Side-chain swaps in a minibinder for a Salipiger abyssi transcriptional regulator

The target, a transcriptional regulator from Salipiger abyssi or possibly one domain of it, has this sequence: MQTLHPDESFGHIVRNLNRLLQRELALRLARHGVSIGQWYVLRVLWLQDGLAQAEIAQRAGIAAPSVAVTLRSLAAERMIVREGHPTDQRKNVVYLTKKARQLEAPCLAAAAEVNAAALSGVAGPEIEQLLVTLGVAQRNLTGGDRADAAEGPQELRPPLTGRP

The starting binder has 87 residues: RFRFRDLSPEDKSYLMDYARSVKRREGGGMSEEDREAEARARDVLARLSSELGGRSADAILAVLAAASKSSADPESALYIFFFFINQ

A model of the two together, with the target as the first chain:
Amino acid sequence: MQTLHPDESFGHIVRNLNRLLQRELALRLARHGVSIGQWYVLRVLWLQDGLAQAEIAQRAGIAAPSVAVTLRSLAAERMIVREGHPTDQRKNVVYLTKKARQLEAPCLAAAAEVNAAALSGVAGPEIEQLLVTLGVAQRNLTGGDRADAAEGPQELRPPLTGRP
Amino acid sequence: RFRFRDLSPEDKSYLMDYARSVKRREGGGMSEEDREAEARARDVLARLSSELGGRSADAILAVLAAASKSSADPESALYIFFFFINQ
Repeated sequence: MQTLHPDESFGHIVRNLNRLLQRELALRLARHGVSIGQWYVLRVLWLQDGLAQAEIAQRAGIAAPSVAVTLRSLAAERMIVREGHPTDQRKNVVYLTKKARQLEAPCLAAAAEVNAAALSGVAGPEIEQLLVTLGVAQRNLTGGDRADAAEGPQELRPPLTGRP
Repeated sequence: RFRFRDLSPEDKSYLMDYARSVKRREGGGMSEEDREAEARARDVLARLSSELGGRSADAILAVLAAASKSSADPESALYIFFFFINQ
């Protein structure tokens, strides 16, 4: 493999791009009073609320103590409430308030704006090819067997999807 | 997961018309053509609600509008839209 200028290395570009995407998203979310940590929890709840904290942590890919801190901040800002579980009143589940429901559209639009700005001037077929190539790279690093391209790639690490 | 290439030609056409409408109306009000394009796109997205994560129609349209404003063309907007909505 040839030695490349840092700006041309795959790993360096991906690391810097991720940093820029996160920064741009955080700036736009802040206009709506939403921190990036809150965003990762809200993303889960907008798809399905009524979840216990452990379920939120699992789906968000975030450690349980960090979710607990974030849920307290969301409650303090009246974005969530906790109620007894429908089938086990000893469990508490998290529901979105009307305030949080109303934040979905502007926050999702903010995230879409960041992605679209990053890909400005790139034609659709090129975007599709980029996403395919990035998907291959992700699968190569997470491992897997010889599943097709729609699933995990060859196994270099235990796959998260659980494909046999 | 539901992708751009899973769209019927008719549904694709309606969503692309909406993307063009968004670009066309920068700074202006909505014409009758723009309202019709939005209504058709909303109907498509409502039929696809379960495939798009059960999100509200307003949230889905906001995402598509955001992708449309920043994209080079309607096809690019749809690729960005479906990539994002499937995250």

The site is mainly a helical stretch of the target from E104 to L131, where leucines and small alanines mix with glutamates, along with nearby R43 and L47. The binder lays its third and fourth helices against this surface, and its loop arginines R5 and R55 form salt bridges with the target's E128 and E104. All structures and outcomes here are model predictions, untested by experiment. Each trial makes its swaps in the best binder so far, the incumbent, and is judged against it.

The first trial swaps Y to F at position 14 and R to Y at position 55. Predicted binding is essentially unchanged, so the starting design stays. Residue 14, in the first helix, has no lasting contact with the target in either form. Y55 gives up the salt bridge to the target's E104, but hydrogen-bonds to its R43 and rests against its L47 and L108, plausibly an even trade.

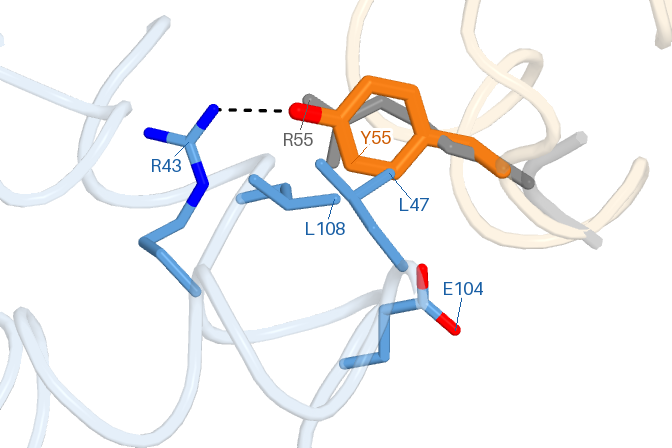
R to Y at position 55, with the old side chain in gray, the new one in orange and target residues R43, L47, E104 and L108 in blue. Here and below, any dashes link polar atoms that lie close in one sampled model; a bond that most other predictions lack is treated as absent in the text.

Next come A to R at position 59 and S to H at position 70, both in the third helix. The calculation disfavors the pair. In the incumbent, A59 sits against the target's E104 and A105, and S70 against its A116. The variant cannot be placed reliably, so although both side chains grow and crowding is conceivable, there are no new contacts to check.

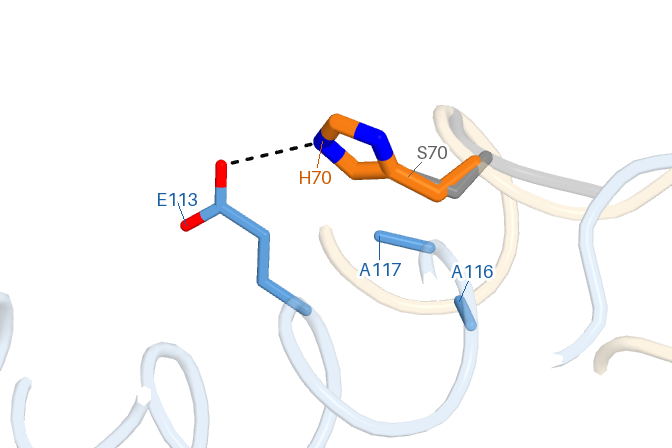
S to H at position 70, with target residues E113, A116 and A117.

Swapping G to Y at position 53 and A to F at position 66 gives a predicted loss. G53 is a loop residue that grazes the target's L47, while A66 nestles among its A109, A112 and E113. Again the binder's placement is uncertain. A ring may not fit where a methyl group did, or the loop may need glycine's flexibility.

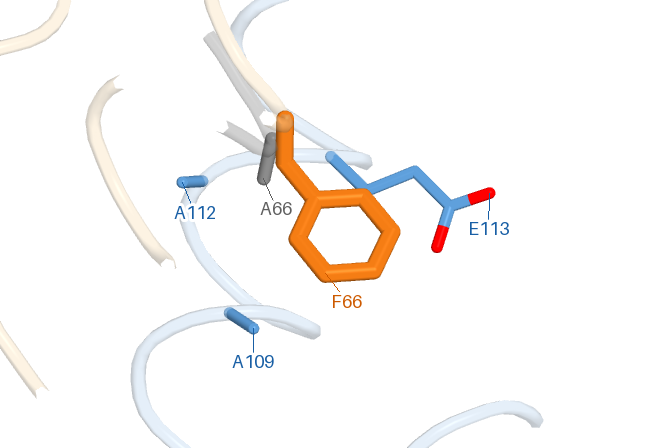
A to F at position 66, with target residues A109, A112 and E113.

With A to D at position 59 and F to Y at position 84, predicted binding is reduced, and no dependable arrangement emerges. Aspartate would bring a negative charge close to the target's E104. F84, in the fourth helix, lies on the target's L108 and A111, a nonpolar patch that may not welcome a hydroxyl. Either could account for the loss.

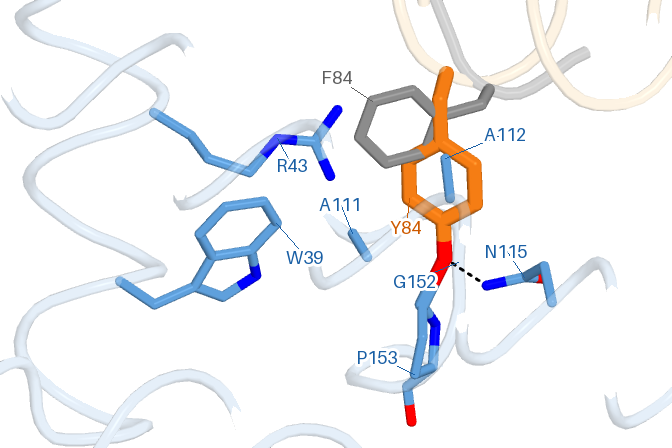
F to Y at position 84, with target residues including W39, A111, A112 and N115.

The next trial pairs S to R at position 56 with V to A at position 63. The calculation is indifferent, and the incumbent stays. S56 only brushes the target's E104, and arginine finds no stable partner. A63 still reaches the target's L108, as valine did. Elsewhere, the binder's A66 loses the target's A112, while its I80 and F84 pick up the target's N115 and W39, which may compensate.

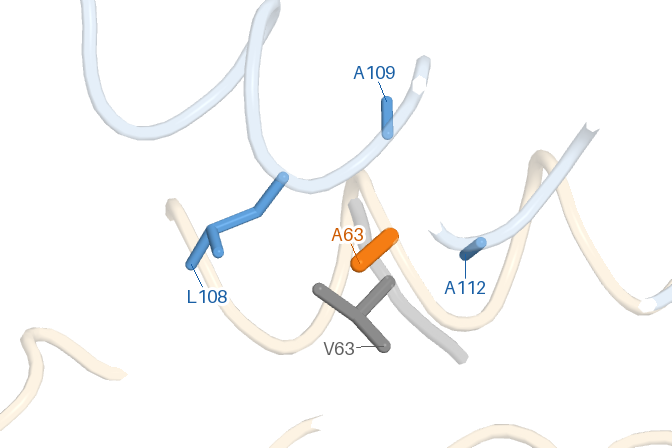
V to A at position 63, with target residues L108, A109 and A112.

S to H at position 70 returns, now with I to L at position 80. Predicted binding is improved, and this design becomes the incumbent. H70 keeps serine's contact with the target's A116, extends to A117 and makes a backbone hydrogen bond to S120. L80 keeps isoleucine's contacts with the target's A116 and I127 and adds L119, while the binder's A72 meets the target's G121. Wider coverage probably helps, though the credit cannot be divided. Since histidine is acceptable here, arginine at 59 looks the likelier cause of the earlier loss.

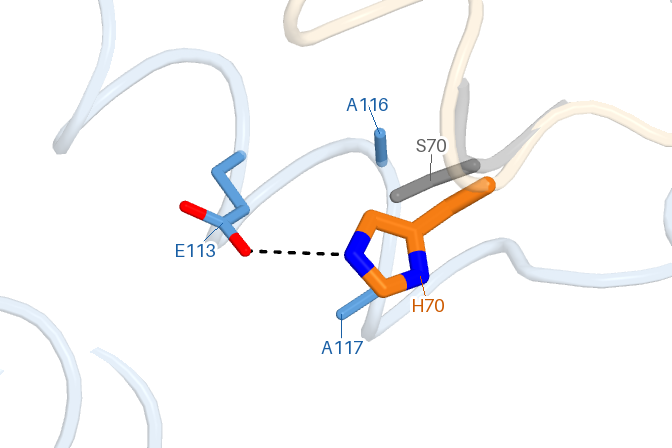
S to H at position 70, with target residues E113, A116 and A117.

After R to L at position 55 and A to G at position 67, the modelled interface deteriorates. In this incumbent R55 both pairs with the target's E104 and lies along its L47 and L108. The shorter, uncharged leucine only skims E104 and L108. Residue 67 grazes the target's A116 either way, but glycine tends to weaken helices and may add to the cost.

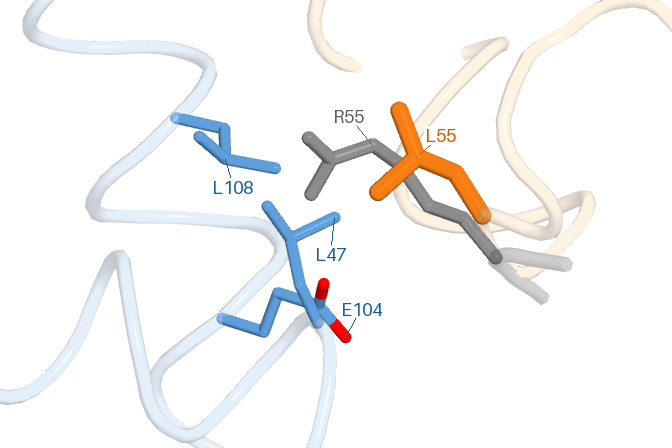
R to L at position 55, with target residues L47, E104 and L108.

Y to S at position 79 and Q to M at position 87 are disfavored by the calculation. The ring of Y79, in the fourth helix, covers the target's G124 and E128, whereas serine offers only a hydrogen bond to E128. The binder's terminal residue, 87, trades contact with the target's E155 for a backbone hydrogen bond to its R43. The binder also loses the R55 salt bridge and some contacts of H70 and A72, so the new hydrogen bonds seem a poor exchange.

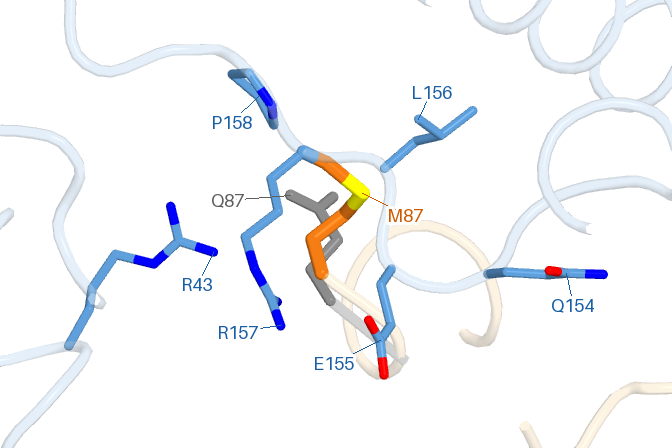
Q to M at position 87, with target residues including R43 and E155.

Another trial combines Y to A at position 79 with F to H at position 84, for a predicted loss. A79 still meets the target's G124 but no longer its E128. H84 stays on the target's A111 and A112 and hydrogen-bonds to N115, yet lets go of L108. The binder's R55 also loses the target's L108 and E104. Both swaps remove hydrophobic surface, which may be the common problem.

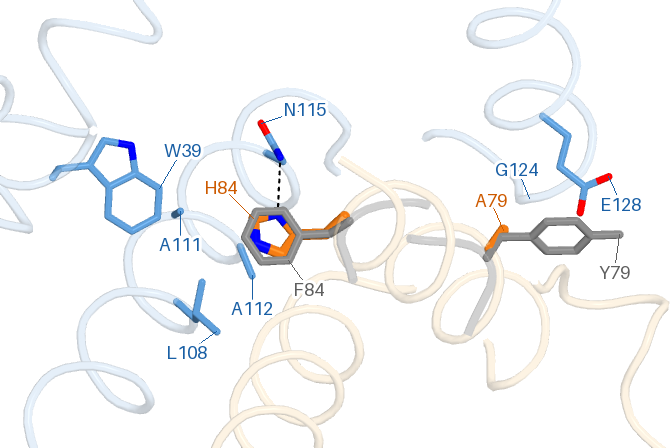
F to H at position 84 and Y to A at position 79, with target residues including L108, N115, G124 and E128.

G to A at position 53 and A to L at position 66 bring a large predicted loss. The model cannot settle where the binder sits. As with tyrosine and phenylalanine here, there may be too little room against the target's A109, A112 and E113. But both trials also remove the binder's G53, so the two positions cannot be told apart.

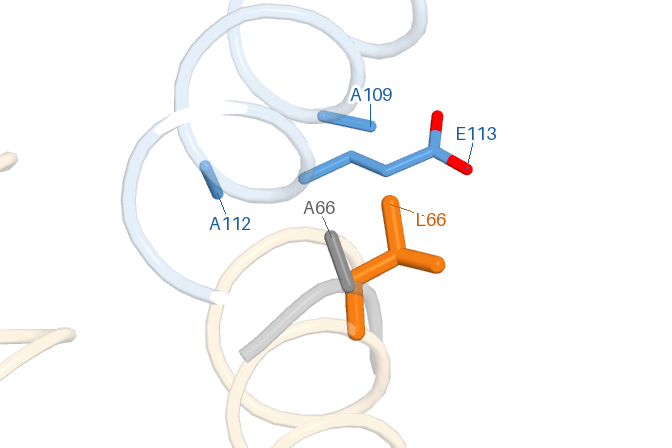
A to L at position 66, with target residues A109, A112 and E113.

The swaps A to V at position 67 and F to S at position 83 are favored by the calculation, making a new incumbent. V67 lightly touches the target's A112 as well as A116. F83 lay against the target's E128 and L131, and serine keeps only a faint contact with L131. The binder's Y79 gains the target's P125 and its F84 gains N115, while A66, H70 and A72 each give up some contact. The contacts do not clearly explain the gain, though losing the ring may let the fourth helix settle differently.

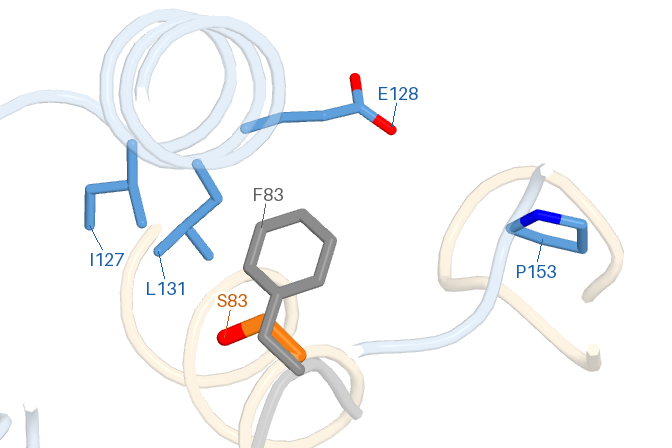
F to S at position 83, with target residues I127, E128, L131 and P153.

R to Y at position 55 is tried again, with Q to N at position 87. The modelled interface improves, and both swaps are carried forward. Y55 gives up the salt bridge but keeps its broad side against the target's L47 and L108, and the binder's S56 gains a backbone hydrogen bond to the target's E104. N87 comes just within reach of the target's R43, T161 and R163, where glutamine had no lasting partner in this incumbent. The same tyrosine came out level earlier, so the benefit may depend on N87 or on the intervening swaps.

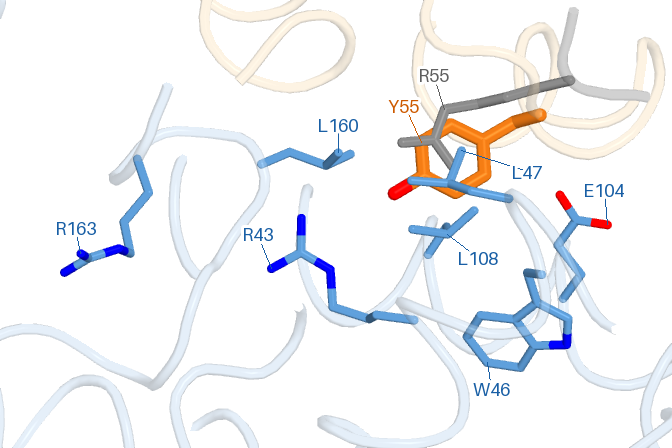
R to Y at position 55, with target residues including R43, L47, E104 and L108.

With Y to K at position 14 and A to K at position 72, predicted binding is about unchanged, and neither swap is kept. Residue 14 remains out of the interface. K72, in the loop between the third and fourth helices, reaches the target's G121, but an added contact at the rim evidently need not bring a gain.

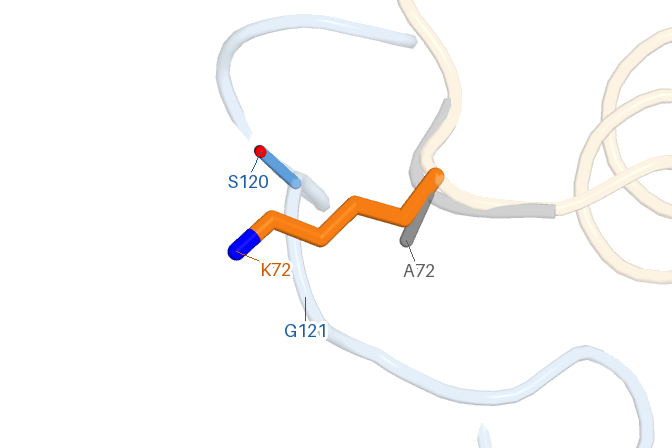
A to K at position 72, with target residues S120 and G121.

E to D at position 75 and N to Y at position 87 reduce predicted binding. The shorter aspartate, in the fourth helix, loses a glancing contact with the target's P125. Y87 brushes the target's L160 and T161, leaving R43 and R163. These contacts are all marginal and do little to explain the result.

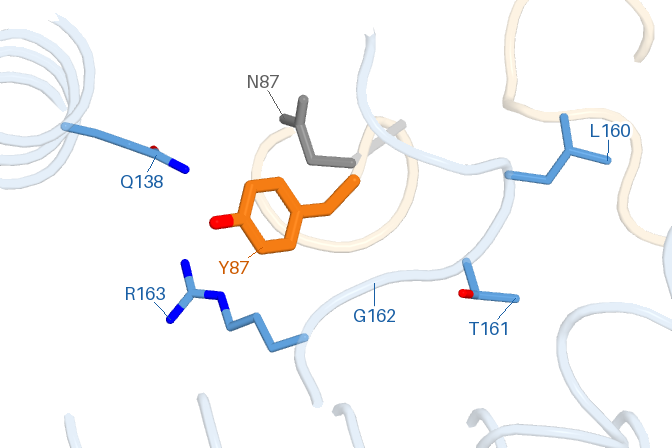
N to Y at position 87, with target residues including L160, T161 and R163.

V to A at position 63, this time with F to Q at position 84, is strongly disfavored by the calculation. A63 holds the target's L108 but loses A112. Q84 holds the target's A112 and N115 but loses L108 and A111, and the binder's S56 no longer hydrogen-bonds to the target's E104. Alanine at 63 was tolerated earlier, in a different background, so suspicion falls mainly on the polar glutamine over a hydrophobic patch.

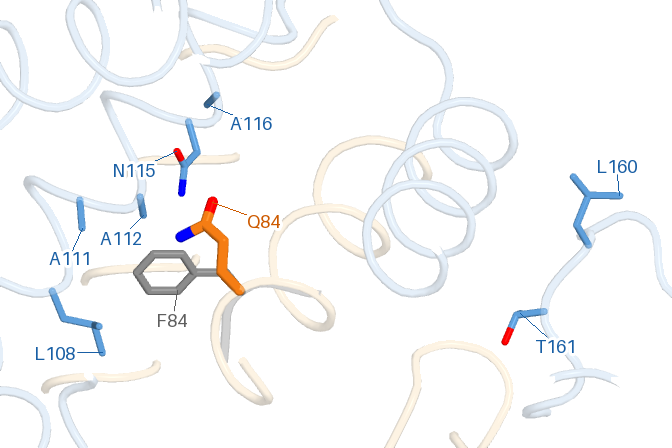
F to Q at position 84, with target residues including L108, A111, A112 and N115.

Predicted binding is sharply reduced by V to R at position 67 and N to D at position 87. V67 rests on the target's A112, where a long, charged arginine may be hard to fit, and aspartate adds negative charge at the binder's end. With no trustworthy placement for the variant, the cause stays open.

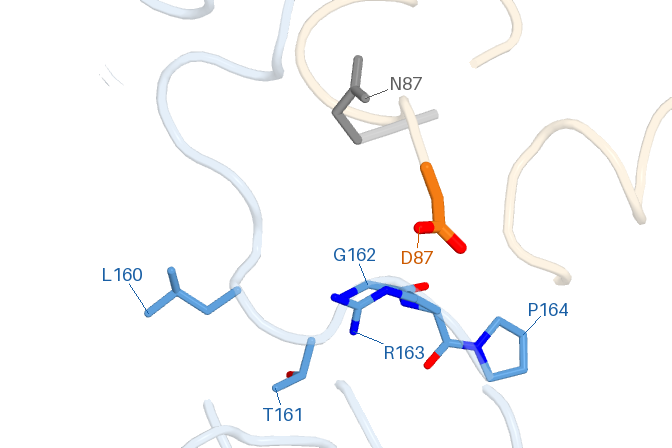
N to D at position 87, with target residues including T161 and R163.

Swapping R to E at position 5 and A to V at position 59 gives a large predicted loss. The salt bridge with the target's E128 becomes a close approach of like charges, which should repel. V59 still meets the target's E104 and A105, but the binder's S56 loses its hydrogen bonding to E104 and its A62 parts from A105. The bulkier valine may be propping that end of the helix away.

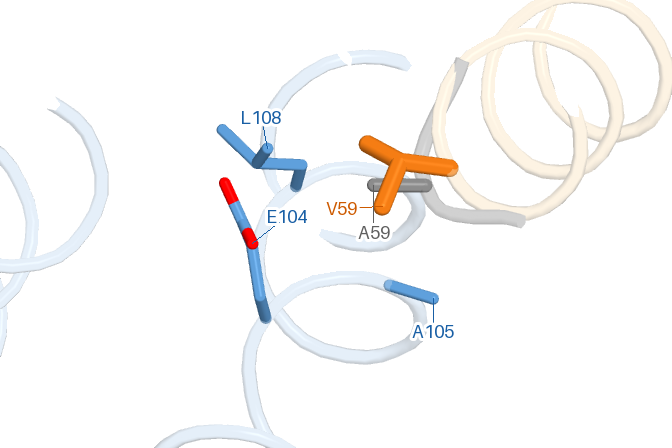
A to V at position 59, with target residues E104, A105 and L108.

With V to I at position 67 and L to P at position 80, the modelled interface deteriorates badly. I67 meets the target's A112 just as valine does. P80 touches the target's I127 but abandons N115 and A116, where leucine sat. Proline lacks the backbone NH that a helix needs, making it the likelier culprit.

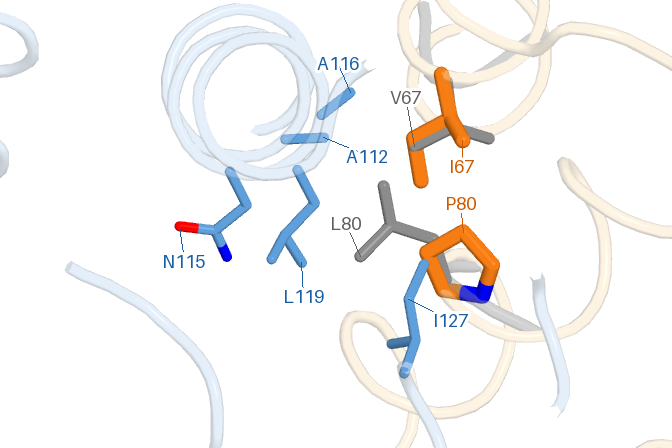
L to P at position 80 and V to I at position 67, with target residues A112, N115, A116, L119 and I127.

The best design overall carries Y55, V67, H70, L80, S83 and N87. The calculation favors it strongly over the start and is confident of its interface, in which H70 now hydrogen-bonds to the target's E113. Its sequence is: RFRFRDLSPEDKSYLMDYARSVKRREGGGMSEEDREAEARARDVLARLSSELGGYSADAILAVLAAVSKHSADPESALYLFFSFINN

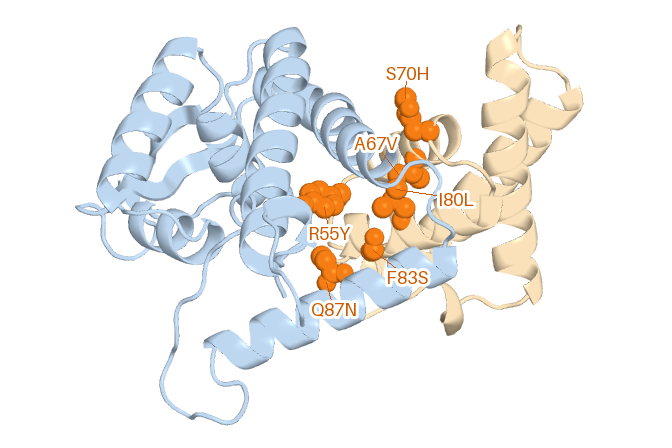
The whole final complex, with the target in pale blue, the binder in pale orange and side chains that differ from the start as orange spheres.

For this target, the predictions favor a binder that fits closely over the helical surface, though swaps made in pairs leave each single preference an inference. In the fourth helix, they favor phenylalanine at 84 over the target's L108, A111, A112 and N115, leucine at 80 against its N115 and A116, and tyrosine at 79 across its G124, P125 and E128. Position 83 can do without a ring. In the third helix, they favor alanines at 59 and 66, valines at 63 and 67 near the target's A112, and histidine at 70 beside its E113 and A116.

Around that core, the favored binder has tyrosine at 55 on the target's L47 and L108, serines at 56 and 76 hydrogen-bonding to its E104 and G124 backbone, and arginine at 5 opposite its E128. It also keeps glycine at 53 and ends in asparagine. The predictions argue against larger residues at 59 or 66, small ones at 79, more polar ones at 84, arginine at 67, proline at 80, and acidic side chains facing the target's E104 or E128.